# Binder mutants against a Parcubacteria RNase H domain

The target is an RNase H type-1 domain-containing protein from the Parcubacteria group.

Target sequence: MSIKKESGLRSGSRRASVTIYTDGGARGNPGPGGIGVVIYDAEGHVIKEHKAFLGFTTNNKAEYTAVIQALHIAQELQAERVRLLSDSRLIIEQLNRRFKVRDKDLAKLFTQVWNLAHSFRSVVFQHVRREQNKHADRLANEAMDAGTI

Starting minibinder: QLILFDDGFKSKQFLFYDEDEGYEYFVSLRRFRNGDGTSTYTINIMIVDDDDEVEWKSARFDGADAAADAIAYLSSLGLDSAELLAFLQQ

A model of the two together, with the target as the first chain:
């Protein structure tokens, strides 16, 4: 009996479902901001790490920007189904349309996420505890450290 | 941008601007190919007025007439263009 499949590039199958952890923040809020993104394949392997310095921003704008950049990367990876996790209860509740987005700047970012999300077969937005988001948090802090020298 | 997967899923997003009212219409069209060879279309619309208030509309169409029903729905909202029709008629 063989359970091995040719391990050549089954790229569409391996990227058919991804799990994404995002984190964004700004020191001083407002202040120097950064984002971190970690993407796992369906087997639980890290297939992408991303971080970026945002310059002057707020915590909530950074959180949304992390989601936007993560979904862009997921499109580049040709992902079909996305599970996106953040430790920001606020943005997760807003993205699930359980909370209204009243801030004008955040509403524009919400619109970008909405538009990106519909390019996938499905996107699920889920809250995770901060203790379960340490990798994305470390990337965001690294980006802020590098950008504030 | 048109997204197309090997199993027949496709999606495309459109932006329409109503200059008279100052409304923006963000329209998402998606087609899911079912296991029986039929298709399901979903339409999601976010309407943003000139005060940035948001209205949501969504619809799902199944069965042999799903594309025609989706076209009729969009037309009833005044949201018809050659590009929307091309997506729904493929």
């Amino acid at each position: 009996m063989s359970i091995k499949k040719e391990s050549g590039l089954r790229s569409g199958s391996r990227r058919a479902s991804v799990t994404i952890y995002t984190d964004g923040g700004a020191r001083g809020n407002p202040g120097p901001g950064g984002i971190g993104v970690v993407i796992y394949d369906a087997e639980g392997h890290v297939i992408k790490e991303h971080k970026a310095f945002l310059g002057f921003t707020t915590n909530n704008k950074a959180e949304y920007t992390a989601v936007i950049q993560a979904l862009h990367i997921a499109q580049e990876l040709q992902a079909e189904r996305v599970r996106l996790l953040s430790d920001s209860r606020l943005i997760i509740e807003q993205l699930n349309r359980r909370f209204k987005v009243r801030d004008k700047d955040l509403a524009k970012l919400f619109t970008q996420v909405w538009n990106l999300a519909h390019s996938f077969r499905s996107v699920v937005f889920q809250h995770v505890r901060r203790e379960q988001n340490k990798h994305a948090d470390r990337l965001a802090n690294e980006a802020m450290d590098a950008g504030t020298i | 941008q048109l997204i197309l997967f090997d199993d027949g899923f496709k999606s495309k997003q459109f932006l329409f601007y109503d200059e008279d009212e100052g409304y923006e219409y963000f329209v998402s069209l998606r087609r899911f190919r079912n296991g029986d060879g039929t298709s399901t279309y979903t339409i999601n619309i976010m309407i943003v007025d000139d005060d940035d208030e948001v209205e949501w509309k969504s619809a799902r169409f199944d069965g042999a007439d799903a594309a025609a029903d989706a076209i009729a729905y969009l037309s009833s909202l005044g949201l018809d263009s050659a590009e929307l029709l091309a997506f729904l008629q493929q």

All structures and binding effects here are inferred by computation, not observed in experiments.

## 1. Position 28

The binder's Ser28, on its third strand, rests against the target's helical Trp114 and His118. Is there any binding penalty for leucine in place of Ser28?

Yes, a large one is predicted, and the swap is dropped. The mutant has no reliable docking position. Leucine probably needs more room than the two target rings leave.

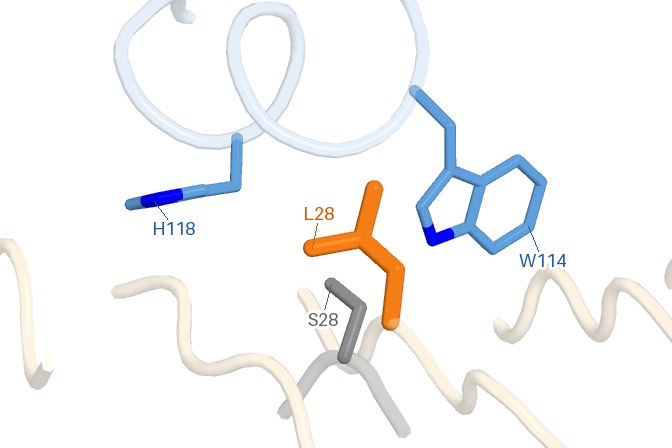
Leucine (orange) in place of Ser28 (gray), with the target's Trp114 and His118 (blue). The close-ups each come from a single predicted structure, whose polar contacts are dashed; the text counts only contacts that most of the models share.

## 2. Position 13

The binder's Gln13, on the second strand, touches the target's His118 and hydrogen-bonds to its backbone. Does proline in place of Gln13 impair binding?

Yes, predicted binding is impaired, so glutamine stays. The mutant's placement is uncertain. Proline cannot donate a hydrogen bond and may also distort the strand.

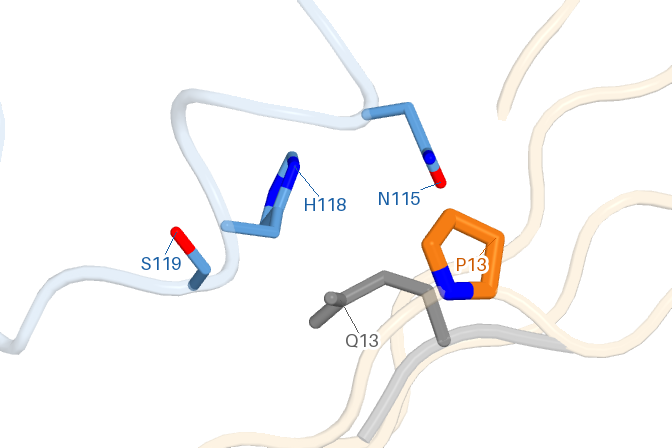
Proline in place of Gln13, overlaid on the earlier pose, with the target's Asn115, His118 and Ser119.

## 3. Position 50

The binder's Asp50 lies in a loop with no lasting target contact. With glutamate in place of Asp50, does the binder attach better than before?

No, it is predicted to attach about as before, and the swap is not kept. Glutamate makes no lasting contact either, although the binder's Gln1 now touches the target's Lys5. Keeping the same charge away from the interface presumably changes little.

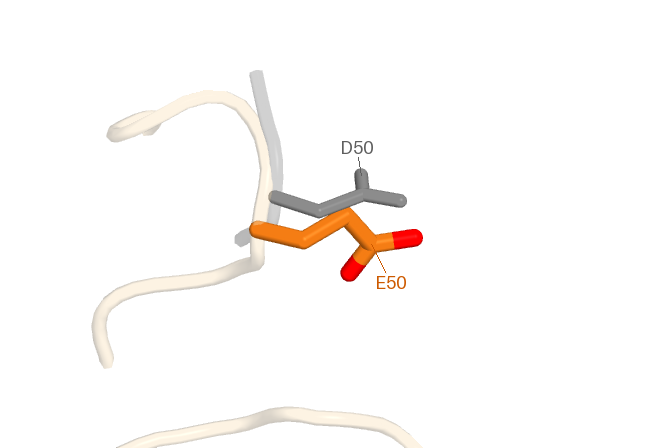
Glutamate in place of Asp50, with no target residue near enough to draw.

## 4. Position 44

The binder's Asn44, on the fourth strand, lies against the target's Trp114 and His118. Is arginine in place of Asn44 enhancing, neutral or detrimental for affinity?

Strongly detrimental, by prediction, so asparagine stays. No convincing complex emerges. A long, charged side chain is probably hard to fit against these rings.

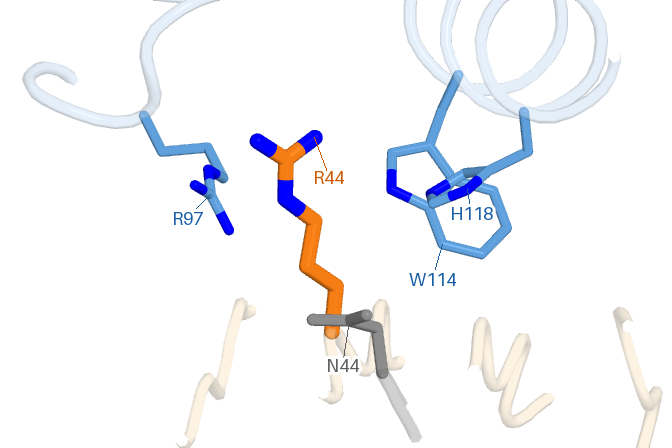
Arginine in place of Asn44, with the target's Arg97, Trp114 and His118.

## 5. Position 32

The binder's Phe32, on the third strand, leans on Arg121 in a target loop. Is serine in place of Phe32 expected to raise or reduce affinity?

It is expected to reduce it sharply, and is discarded. The mutant cannot be placed reliably. An aromatic ring offers arginine a broad face to lie against, which serine probably cannot replace.

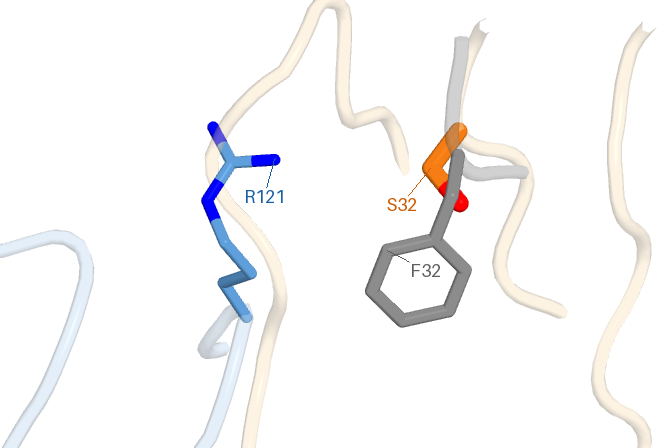
Serine in place of Phe32, overlaid on the earlier pose, with the target's Arg121.

## 6. Position 9

The binder's Phe9, on the second strand, contacts the target's Phe120 and Arg121. Does isoleucine in place of Phe9 give a stronger binder, a weaker binder or no change?

A much weaker binder is predicted, so phenylalanine stays. The binding arrangement becomes uncertain. Isoleucine is hydrophobic too, which suggests that the ring's particular shape matters.

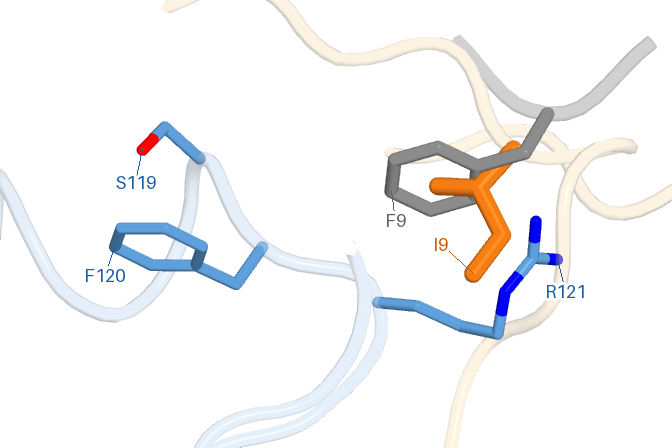
Isoleucine in place of Phe9, overlaid on the earlier pose, with the target's Ser119, Phe120 and Arg121.

## 7. Position 26

The binder's Phe26, on the third strand, covers the target's Thr111 and Trp114. Does valine in place of Phe26 carry a binding penalty?

Yes, a penalty is predicted, and the swap is set aside. The mutant lacks a dependable bound position. Valine is probably too short to cover the same stretch of helix.

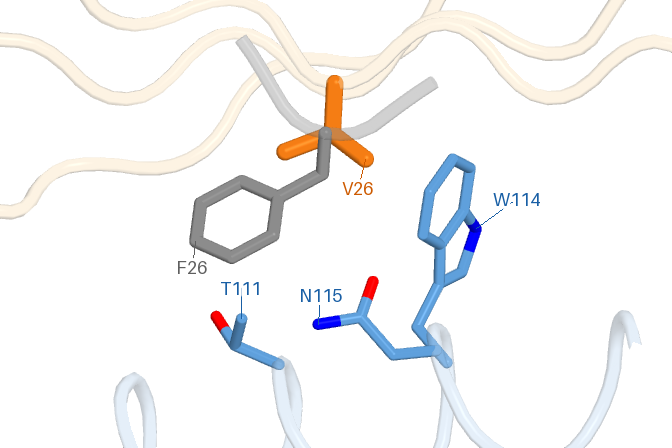
Valine in place of Phe26, with the target's Thr111, Trp114 and Asn115.

## 8. Position 13

The binder's Gln13 still touches the target's His118 and bonds to its backbone. Is binding impaired by glutamate in place of Gln13?

Yes, severely in the prediction, so glutamine stays. No trustworthy complex is found. Glutamate has nearly the same shape but trades a hydrogen-bond donor for a negative charge, likely a poor match for the helix's backbone carbonyls.

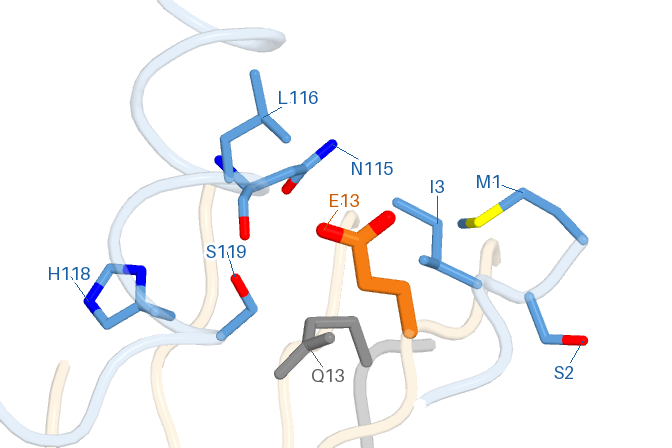
Glutamate in place of Gln13, with nearby target residues including Asn115, His118 and Ser119.

## 9. Position 30

The binder's Arg30, on the third strand, lies against the target's His118 and hydrogen-bonds to the backbone of its Phe120 and Arg121. Does the binder attach better with alanine in place of Arg30?

No, it is predicted to attach far less well, and arginine stays. The mutant has no well-defined placement. Alanine has neither the reach nor the side-chain donors for those bonds, which probably anchor the target loop.

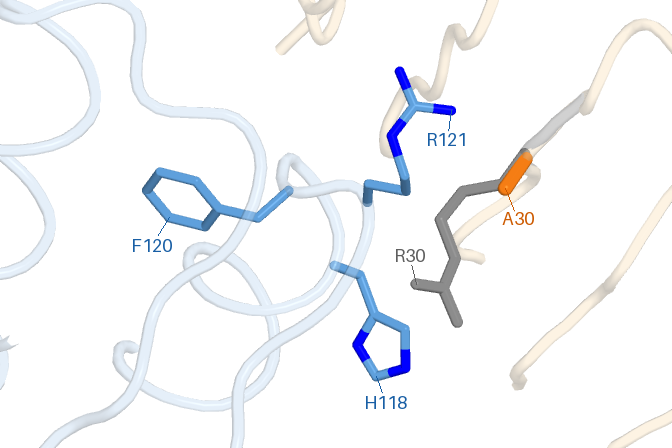
Alanine in place of Arg30, overlaid on the earlier pose, with the target's His118, Phe120 and Arg121.

## 10. Position 56

The binder's Trp56, on the fifth strand, presses against the target's Arg97, Phe110 and Trp114. Is the effect of glutamine in place of Trp56 enhancing, neutral or detrimental?

The predicted effect on affinity is highly detrimental, and the swap is dropped. Docking becomes unreliable. A smaller, polar side chain probably leaves this largely aromatic patch poorly covered.

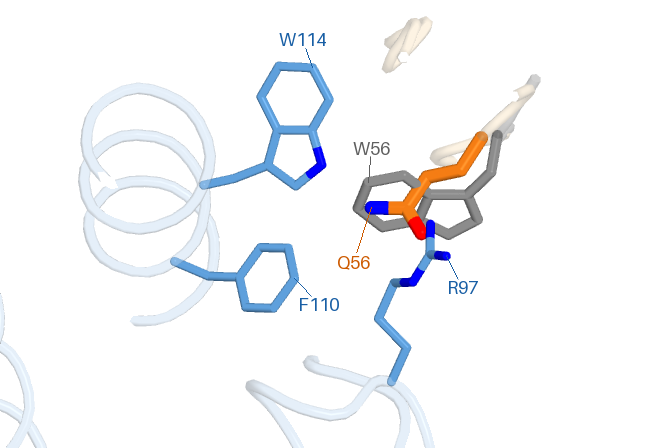
Glutamine in place of Trp56, overlaid on the earlier pose, with the target's Arg97, Phe110 and Trp114.

## 11. Position 28

The binder's Ser28 still sits against the target's Trp114 and His118. Should alanine in place of Ser28 enhance or reduce affinity?

It is expected to enhance it, and this mutant becomes the best design so far. Alanine touches the same two rings. It probably suits them by shedding a polar hydroxyl without adding leucine's bulk.

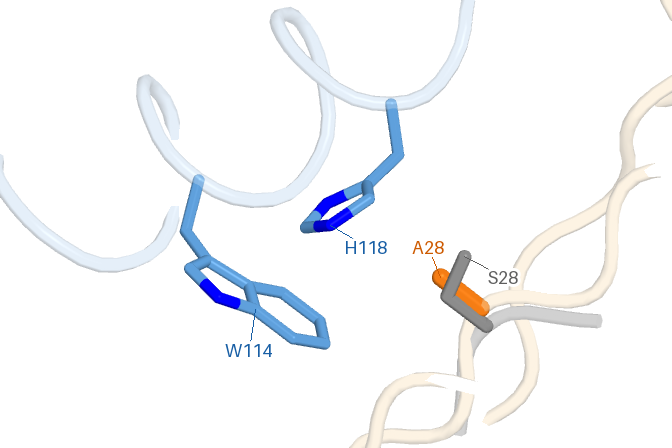
Alanine in place of Ser28, with the target's Trp114 and His118.

## 12. Position 13

In the best design so far, which carries Ala28, the binder's Gln13 only grazes the target's Asn115, His118 and Ser119. Is the mutant with asparagine in place of Gln13 a stronger binder, a weaker one or unchanged?

A stronger binder is predicted, and Asn13 is carried forward with Ala28. Asparagine hydrogen-bonds to the backbone of the target's Asn115, while the binder's Phe5 gains contact with the target's Arg14. The shorter amide seems better positioned, and it keeps the donor that proline and glutamate lack.

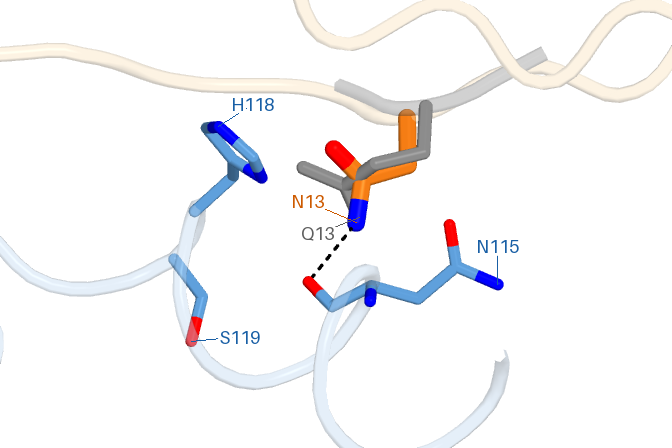
Asparagine in place of Gln13, with the target's Asn115, His118 and Ser119.

## 13. Position 44

The binder's Asn44 still meets the target's Trp114 and His118. Does binding pay a price for leucine in place of Asn44?

Yes, a heavy one is predicted, so the swap is not kept. The mutant finds no convincing fit. Leucine is uncharged yet fares badly like arginine, suggesting limited room, a need for a polar group, or both.

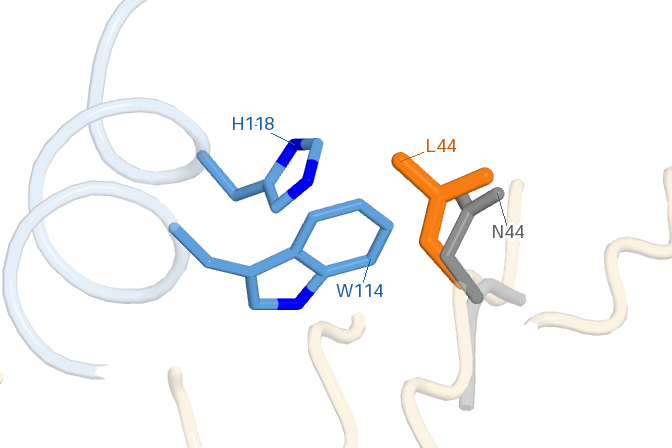
Leucine in place of Asn44, with the target's Trp114 and His118.

## 14. Position 46

The binder's Met46, on the fourth strand, nestles against the target's Phe110, Thr111 and Trp114. Does leucine in place of Met46 impair binding?

No, predicted binding is left about intact, but without a gain methionine stays. Leucine touches the same three residues, so a similarly sized hydrophobic side chain seems sufficient.

Shifts elsewhere appear to balance out. The binder's Ser58 and the backbone of its Trp56 gain hydrogen bonds to the target's Arg97. The binder's Asp52 trades a salt bridge with the target's Lys104 for simple contact, and its Phe5 and Arg30 stop resting on the target's Arg14 and His118, respectively.

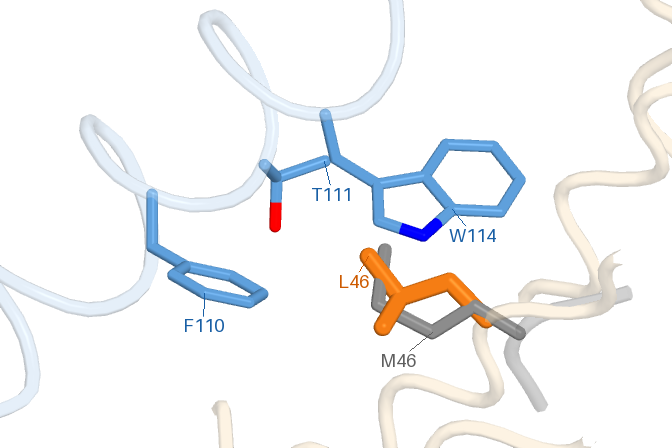
Leucine in place of Met46, with the target's Phe110, Thr111 and Trp114.

## 15. Position 9

The binder's Phe9 still lies against the target's Phe120 and Arg121. Does tryptophan in place of Phe9 make the binder attach better?

No, much poorer attachment is predicted, and phenylalanine stays. The mutant's position on the target is unresolved. Since both isoleucine and a larger aromatic fare badly, the site probably fits a single flat ring closely.

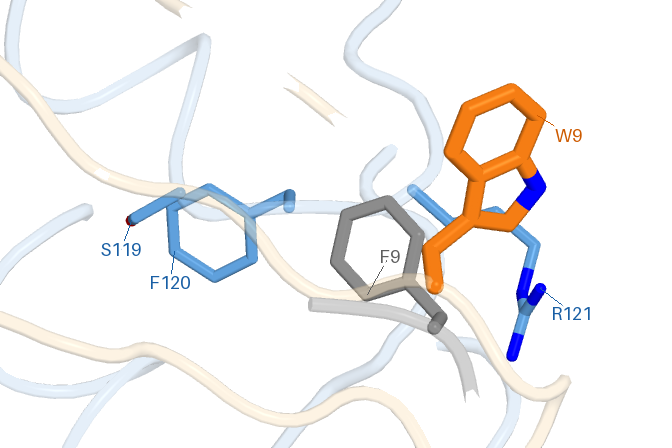
Tryptophan in place of Phe9, overlaid on the earlier pose, with the target's Ser119, Phe120 and Arg121.

## 16. Position 44

In the best design so far, the binder's Asn44 remains against the target's Trp114 and His118. Would you class serine in place of Asn44 as enhancing, neutral or detrimental?

Enhancing for predicted affinity, and the swap is kept. Serine retains both contacts and adds a hydrogen bond to His118. The binder's Ser11 also gains a bond to that histidine's backbone, while its Phe5 loses the target's Arg14. A small polar group apparently fits where arginine and leucine do not.

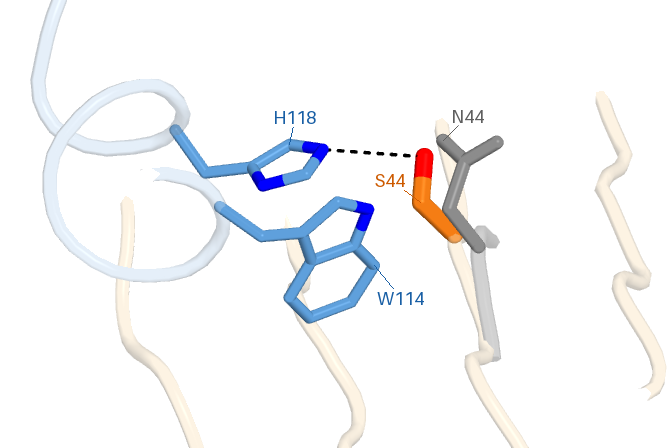
Serine in place of Asn44, with the target's Trp114 and His118.

## The best design and what the target wants

The best design overall combines Asn13, Ala28 and Ser44. It has a confidently modelled interface and is predicted to bind far better than the starting design.

Final sequence: QLILFDDGFKSKNFLFYDEDEGYEYFVALRRFRNGDGTSTYTISIMIVDDDDEVEWKSARFDGADAAADAIAYLSSLGLDSAELLAFLQQ

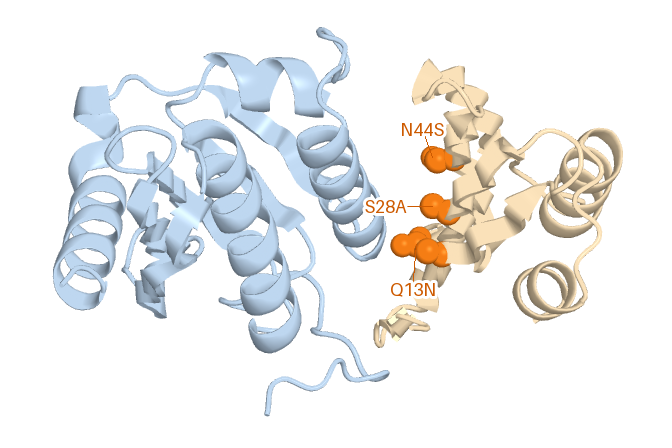
The final complex, with the target pale blue, the binder pale orange and the changed side chains as orange spheres.

The predictions favor a binder sheet laid across the target's helix from Phe110 to Ser119 and the following loop. Opposite the target's Trp114 and His118, they favor small side chains: alanine at binder position 28 and hydrogen-bonding serine at 44. Around these, they favor broad hydrophobic cover from the binder's Phe26, Trp56 and methionine or leucine at 46.

The target's backbone appears to want hydrogen-bond donors, supplied by the binder's Ser11, Asn13 and Arg30, while its Arg121 is best met by the binder's Phe9 and Phe32. Salt bridges from the binder's Asp7, Asp52 and Glu53 to the target's Arg121, Lys104 and Lys100, respectively, are modelled but untested by any swap.

The predictions argue against bulk at binder positions 28 and 44, proline or negative charge at 13, either isoleucine or tryptophan at 9, and smaller side chains at 26, 30, 32 and 56.